Shaping a minibinder against a ribosomal RNA adenine methylase

The surface covered by the binder was a largely hydrophobic stretch of the target: its last strand, the helices nearby, and a scattering of charged side chains around them. The target was a ribosomal RNA adenine methylase transferase N-terminal domain-containing protein from Candidatus Beckwithbacteria, possibly just one domain of it. Every structure here was modelled, and every verdict on binding was a prediction drawn from the modelled interface, not a measurement.

The target sequence: MRKSILYNQNFFKDQRLVELIVRRLNIGPNDFVYEIGPGRGMITRELAKTAGKVVAVEIDPRLCLHLQVEFTANPQVKIINADWLNYRVPESNYKVFANIPFNLTAKIVNRLVTDRKFMEAFLVV

The starting binder, 66 residues long: QRYLLEIVPVDDEDEGEEFNINSFLPVNDDGTVRTFTVRVPGGLEVEIRPLTERSLRREERERRRQ

Modelled complex:
Amino acid sequence: MRKSILYNQNFFKDQRLVELIVRRLNIGPNDFVYEIGPGRGMITRELAKTAGKVVAVEIDPRLCLHLQVEFTANPQVKIINADWLNYRVPESNYKVFANIPFNLTAKIVNRLVTDRKFMEAFLVV
Amino acid sequence: QRYLLEIVPVDDEDEGEEFNINSFLPVNDDGTVRTFTVRVPGGLEVEIRPLTERSLRREERERRRQ
């Protein structure tokens, strides 16, 4: 319990760190980003400022609905209620950001390298 | 110690170790996670680069000096 909850919340409590991470991703208006597990949208908000397109995949339907409402005014951002591991990605040449439970990290990496569609990925562990 | 793993496809096939990501991340002598390469049969070869909050802040300081 404490590891998973503190893991996700503590990493993103520092807005300066969030900004550094997004800048390190080198994301600009020509980039298409898949975000896996947006949670409360801390990274999503920064991506919306800089990326050309963001698709955030959220498995929790209540979080998804709240995020969809929040990003109504940001047409470059789409929030999808789905399990990434079962979601067929139609696009190619995208960057990935994931903040998901540690025990899913290996599955995410295996999927990315098997799909052969991503340009670069950043996973919080 | 928390990490942000940067995962980058690499052009150089056959240089990486075959590593089971389901096990544990390889570490340096001091216990920190090291950069490593992964090959998955039928998949891309990728390099995995651990980044920490400290290393991210150091990179930003260096960028601003230039």

At the outset, the binder's first strand paired with the target's A121, L123 and V125, while its helix lay across the target's L17, L20, R23 and R24. Each mutant carried edits to the binder and was compared with the current lead, the best design up to that point.

In terms of binding the target, L5Y presumably made the binder far inferior to the starting design. The leucine, in the first strand, had made a backbone hydrogen bond with the target's L123 and rested against V125. With tyrosine, the complex could not be placed reliably, perhaps because the ring did not fit there.

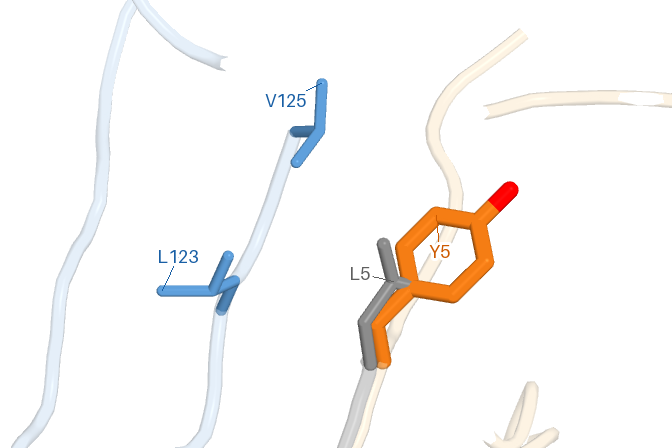
L5Y beside the target's L123 and V125, with the old side chain gray, the new one orange and target residues blue. These views use one predicted model apiece and draw its polar contacts as dashes; the text follows the consensus of the predictions, so the two can differ.

Next evaluated were E6L and E60D, and the resulting binder was predicted to be about as tight as the current lead. Strand position 6 lost a salt bridge with the target's R24, but also escaped the like charge of E120, and still touched F122. In the helix, the shorter D60 kept the salt bridge to the target's R23. Gains and losses may have cancelled, and neither edit was kept.

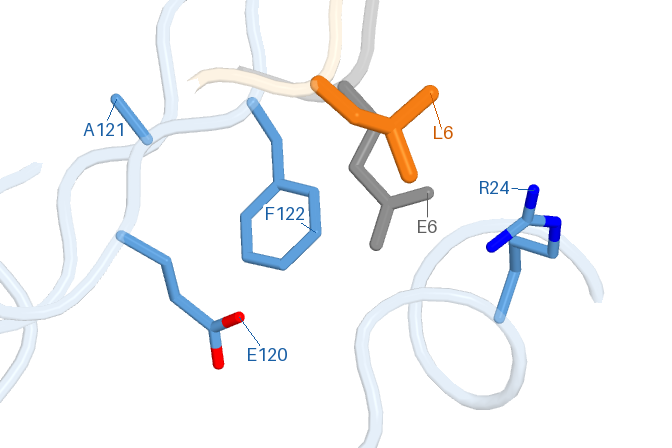
E6L with the target's R24, E120, A121 and F122.

Predicted binding after V8T and I21L was stronger. Strand position 8 gave up its contact with the target's E120, while loop position 21 still lay against A106 and V109. Leucine may have fitted that hydrophobic helix face better, but the contacts showed no clear cause. Both edits were carried forward.

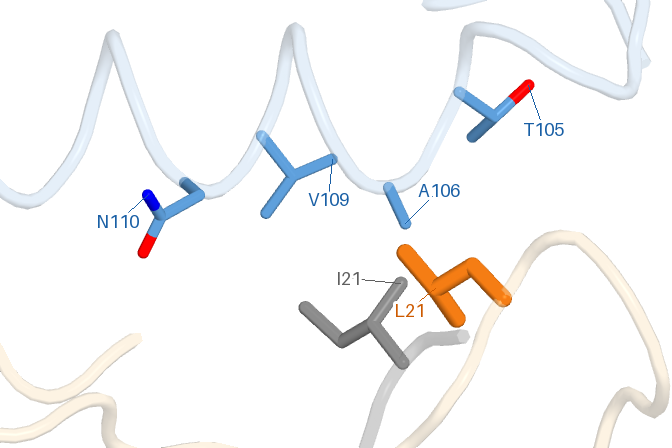
I21L with the target's T105, A106, V109 and N110.

Under N28P and L51W, both in loops, the interface was expected to become stronger. Position 28 had no lasting contact with the target before or after. Position 51 left the target's R24 and, as tryptophan, reached the hydrophobic L17, V18, I21 and V124. The binder also shifted, and its F19 gained the target's T105 and A106. The credit could not be divided, and this mutant became the current lead.

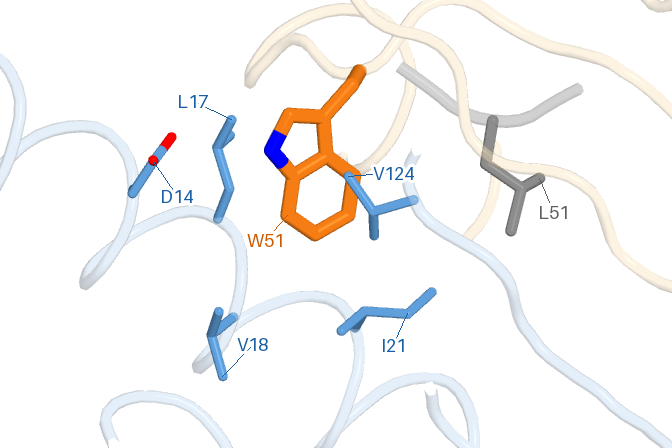
L51W with the target's D14, L17, V18, I21 and V124, the old binder laid onto the new pose.

For the L5V mutant, binding to the target probably deteriorated. The backbone hydrogen bond to the target's L123 survived, while the binder's L44 lost touch with F118. Valine usually suits a strand, so its shorter, branched shape may have been the trouble, though the contacts said little.

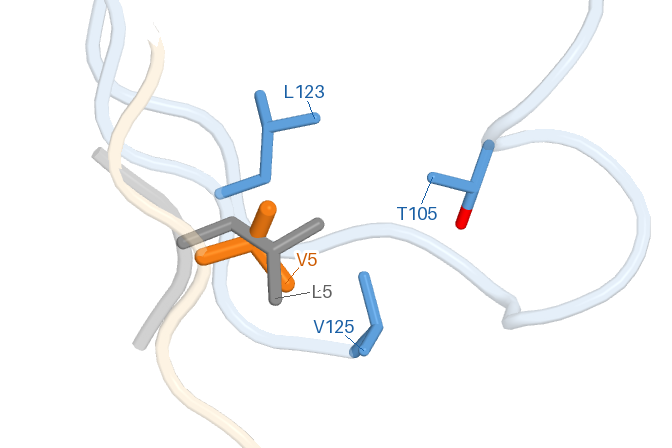
L5V with the target's T105, L123 and V125.

As far as binding went, R2L and F19L presumably left the binder inferior to the current lead. R2, just before the first strand, had formed a salt bridge with the target's D14 and a hydrogen bond with N99, and had touched V125. Leucine could make neither polar bond and met only V124. In the loop, L19 kept the target's A106 and V109 but lost T105. Either loss could have mattered.

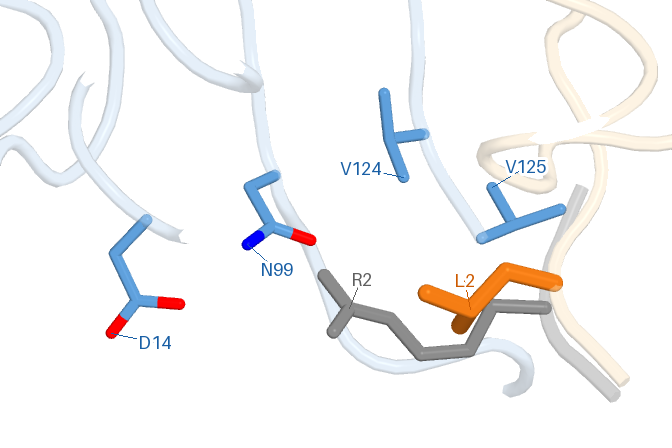
R2L with the target's D14, N99, V124 and V125.

Then L21E was evaluated, and the result was predicted to be a looser binder than the current lead. The leucine by now sat against the target's F102 and T105. Glutamate kept only F102, the binder shifted, and its F19 and N22 lost contacts on the same target helix. A charge was plausibly a poor match for this mostly nonpolar patch.

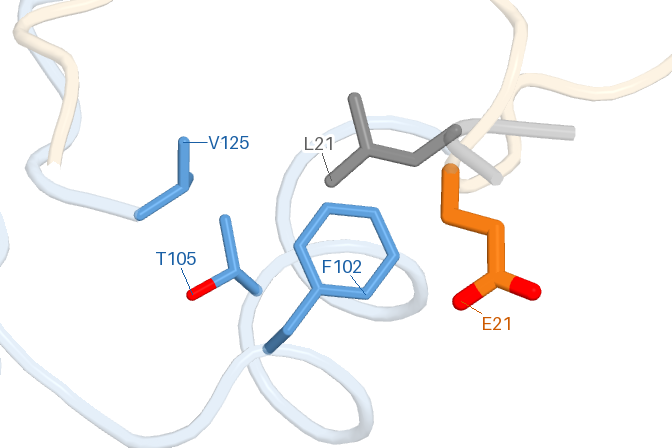
L21E with the target's F102, T105 and V125.

Modelled binding after V10A and E53D was much weaker. Loop residue V10 had hydrogen bonded through its backbone to the target's R116, which alanine only grazed. In the helix, E53 had formed a salt bridge with the target's R16, whereas the shorter aspartate lay against L17 instead. Two polar links went together, so neither edit could take the blame alone.

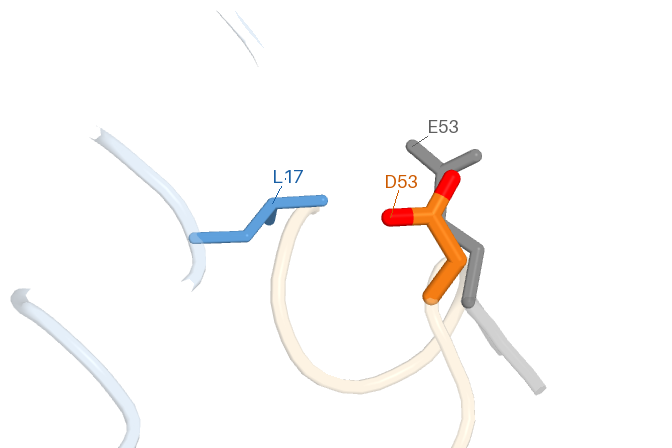
E53D with the target's L17, the old binder laid onto the new pose.

Under T8I and L21A, the interface was predicted to weaken. Isoleucine restored the strand's contact with the target's E120, but alanine at 21 lost T105, and the neighbouring N22 came off F102. This echoed the glutamate mutant and suggested that position 21 needed hydrophobic bulk, although T8I may have contributed.

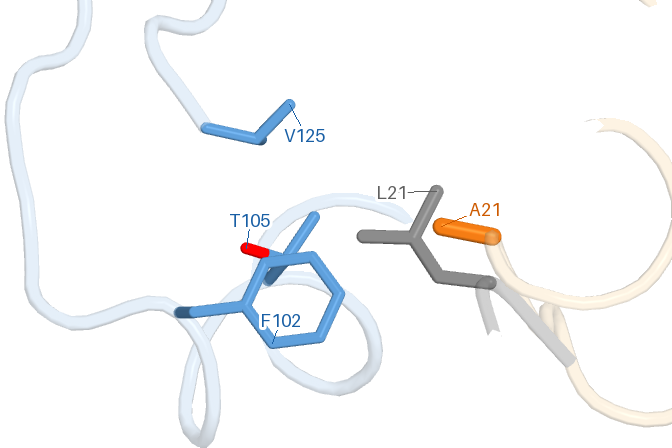
L21A with the target's F102, T105 and V125.

For the W51A mutant, binding to the target probably improved. Alanine gave up the tryptophan's contacts with the target's L17, V18, I21 and V124, and touched F11 instead. Meanwhile, the binder's R2 gained the target's F11 and V124, and its L21 reached V125. Removing the ring may have let these residues settle closer. Since tryptophan had itself arrived in an improved mutant, size alone offered no rule. W51A was carried into the current lead.

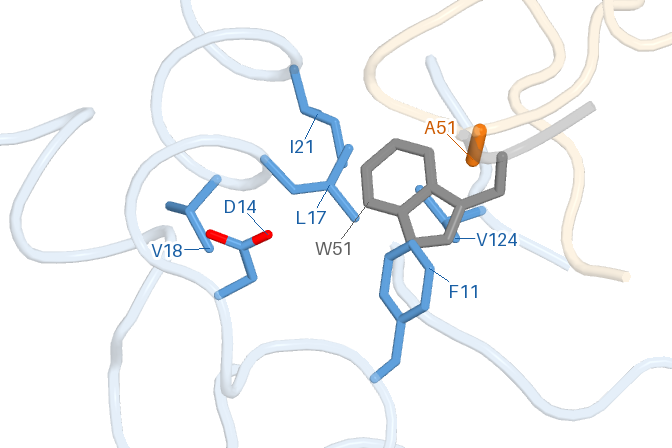
W51A with the target's F11, D14, L17, V18, I21 and V124.

With respect to binding, V46I and R64A presumably made the binder inferior to the current lead. Neither old residue, in the third strand and the helix respectively, had held a consistent target contact, and the new isoleucine merely brushed the target's V109. The binder's E47 lost its salt bridge to the target's R24, a possible indirect cause.

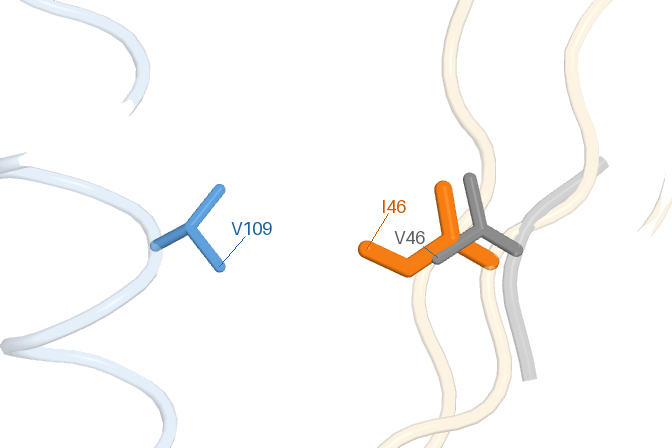
V46I beside the target's V109.

The pair evaluated next was L5H and E59Q, and the resulting binder was predicted to be far looser than the current lead. No trustworthy arrangement of the complex emerged. Histidine put a ring at the strand position paired with the target's L123, and glutamine removed the helix charge that had bridged to R24. The outcome resembled that of L5Y, but either edit could have been responsible.

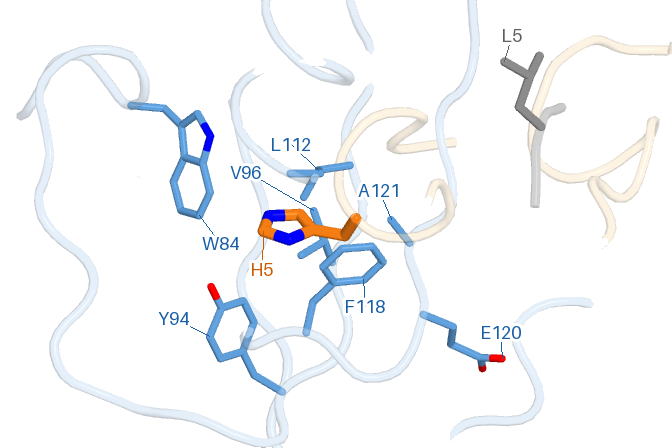
L5H with the target's W84, Y94, V96, L112, F118, E120 and A121, the mutant laid onto the earlier design's pose.

Computed binding after I7F and L44M, both in strands, was much weaker. Phenylalanine kept the isoleucine's contacts and added the target's V109 and A121 to its packing, while methionine moved from V113 to R116 and F118. Yet the binder's F19 lost the target's T105 and A106, and its R2 lost F11. Extra bulk in one place may have pushed the binder away elsewhere.

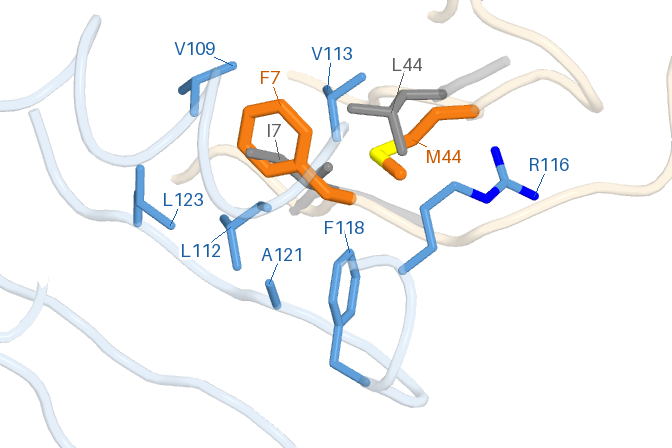
I7F and L44M with the target's V109, L112, V113, R116, F118, A121 and L123.

Under P41K, the interface was expected to become weaker. The loop proline had only skimmed the target's V113 and R116, and lysine made fuller contact with V113, so the contacts did not explain the decline. A floppier loop, or a positive charge near the target's R116, might have.

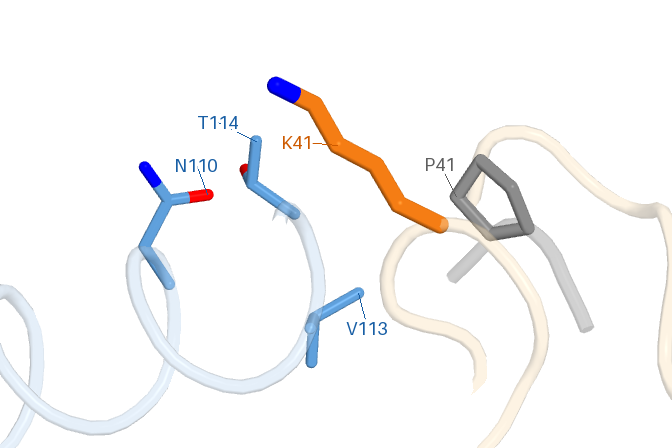
P41K with the target's N110, V113 and T114.

For the mutant with L5W and T52E, binding probably deteriorated sharply. Loop residue T52 had only grazed the target's L17, while L5 had paired with L123. Once again, a ring at position 5 came with no dependable model of the complex, though the added charge could not be excluded as a cause.

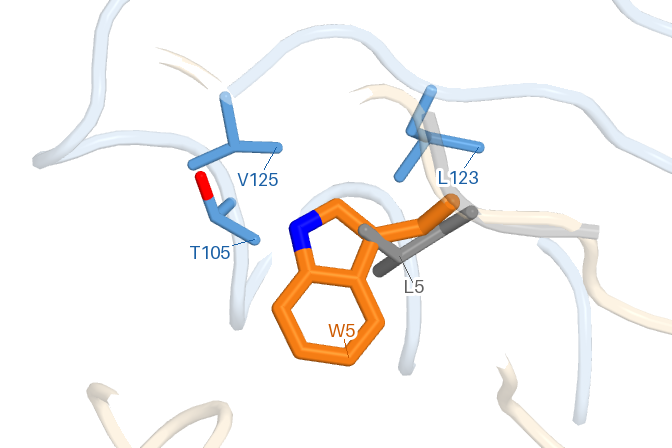
L5W with the target's T105, L123 and V125.

In terms of binding, L5V and L25I presumably made the binder far inferior to the current lead. Valine kept the backbone hydrogen bond and now touched the target's L123 and V125, but loop position 25 came away from F102, and the binder's R2 and L21 lost links to V125. The drop exceeded that of L5V alone, hinting that L25 mattered, although the lead had changed in between.

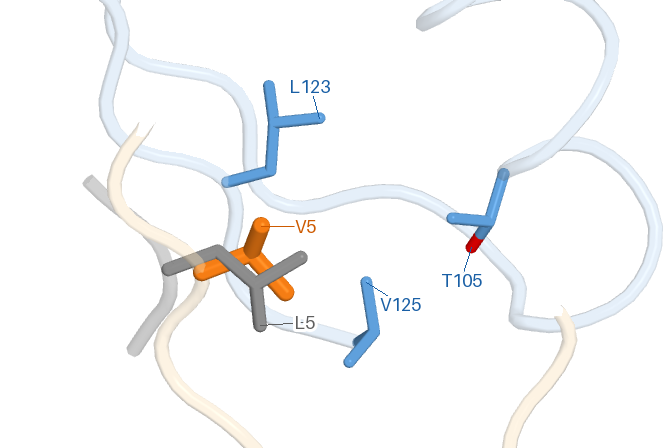
L5V with the target's T105, L123 and V125.

With E6M under evaluation, the result was predicted to be a looser binder than the current lead. Methionine still touched the target's R24 and F122 but could form no salt bridge, and the binder's E47 lost its own bridge to R24. Relief from the target's E120 apparently did not compensate. Because E6L with E60D had been neutral in the starting design, the value of this charge may have depended on context.

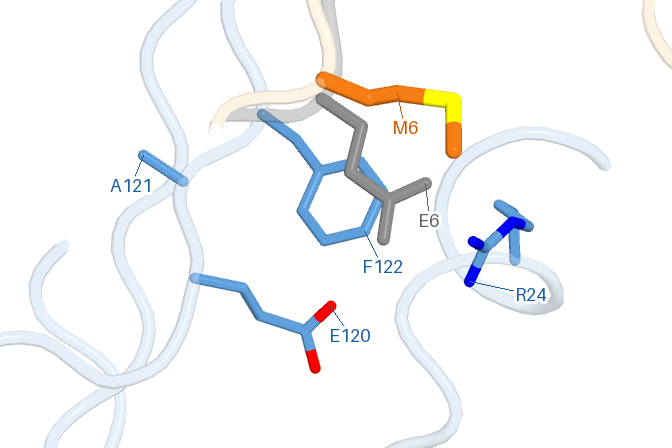
E6M with the target's R24, E120, A121 and F122.

The best design overall was therefore the one reached with W51A. It differed from the start by V8T, I21L, N28P and L51A, and was predicted to bind far better, with a confidently modelled interface.

Its sequence: QRYLLEITPVDDEDEGEEFNLNSFLPVPDDGTVRTFTVRVPGGLEVEIRPATERSLRREERERRRQ

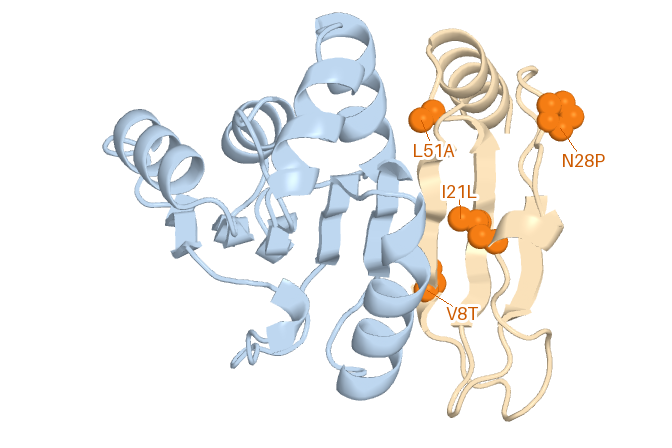
The whole final complex, with the target pale blue, the binder pale orange and the side chains that differ from the start as orange spheres.

What the predictions favored was, first, a binder strand whose positions 3, 5 and 7 paired with the target's V125, L123 and A121. Leucine was preferred at 5, where every mutant with a ring or valine fared worse. They also favored a hydrophobic loop, with F19, L21 and L25 covering the target's F102, T105, A106 and V109, and alanine over tryptophan at 51, beside the target's F11.

Around that core, the favored design kept R2 bonded to the target's N99 and V125, backbone hydrogen bonds from positions 10 and 43 to R116, and glutamates at 6, 47, 59 and 60 facing R24 and R23, though few of these were tested singly. The predictions argued against a charged or tiny residue at 21, lysine at 41, and enlarging 7 and 44 together. Extra contacts at an edited position were no guarantee of a better predicted interface.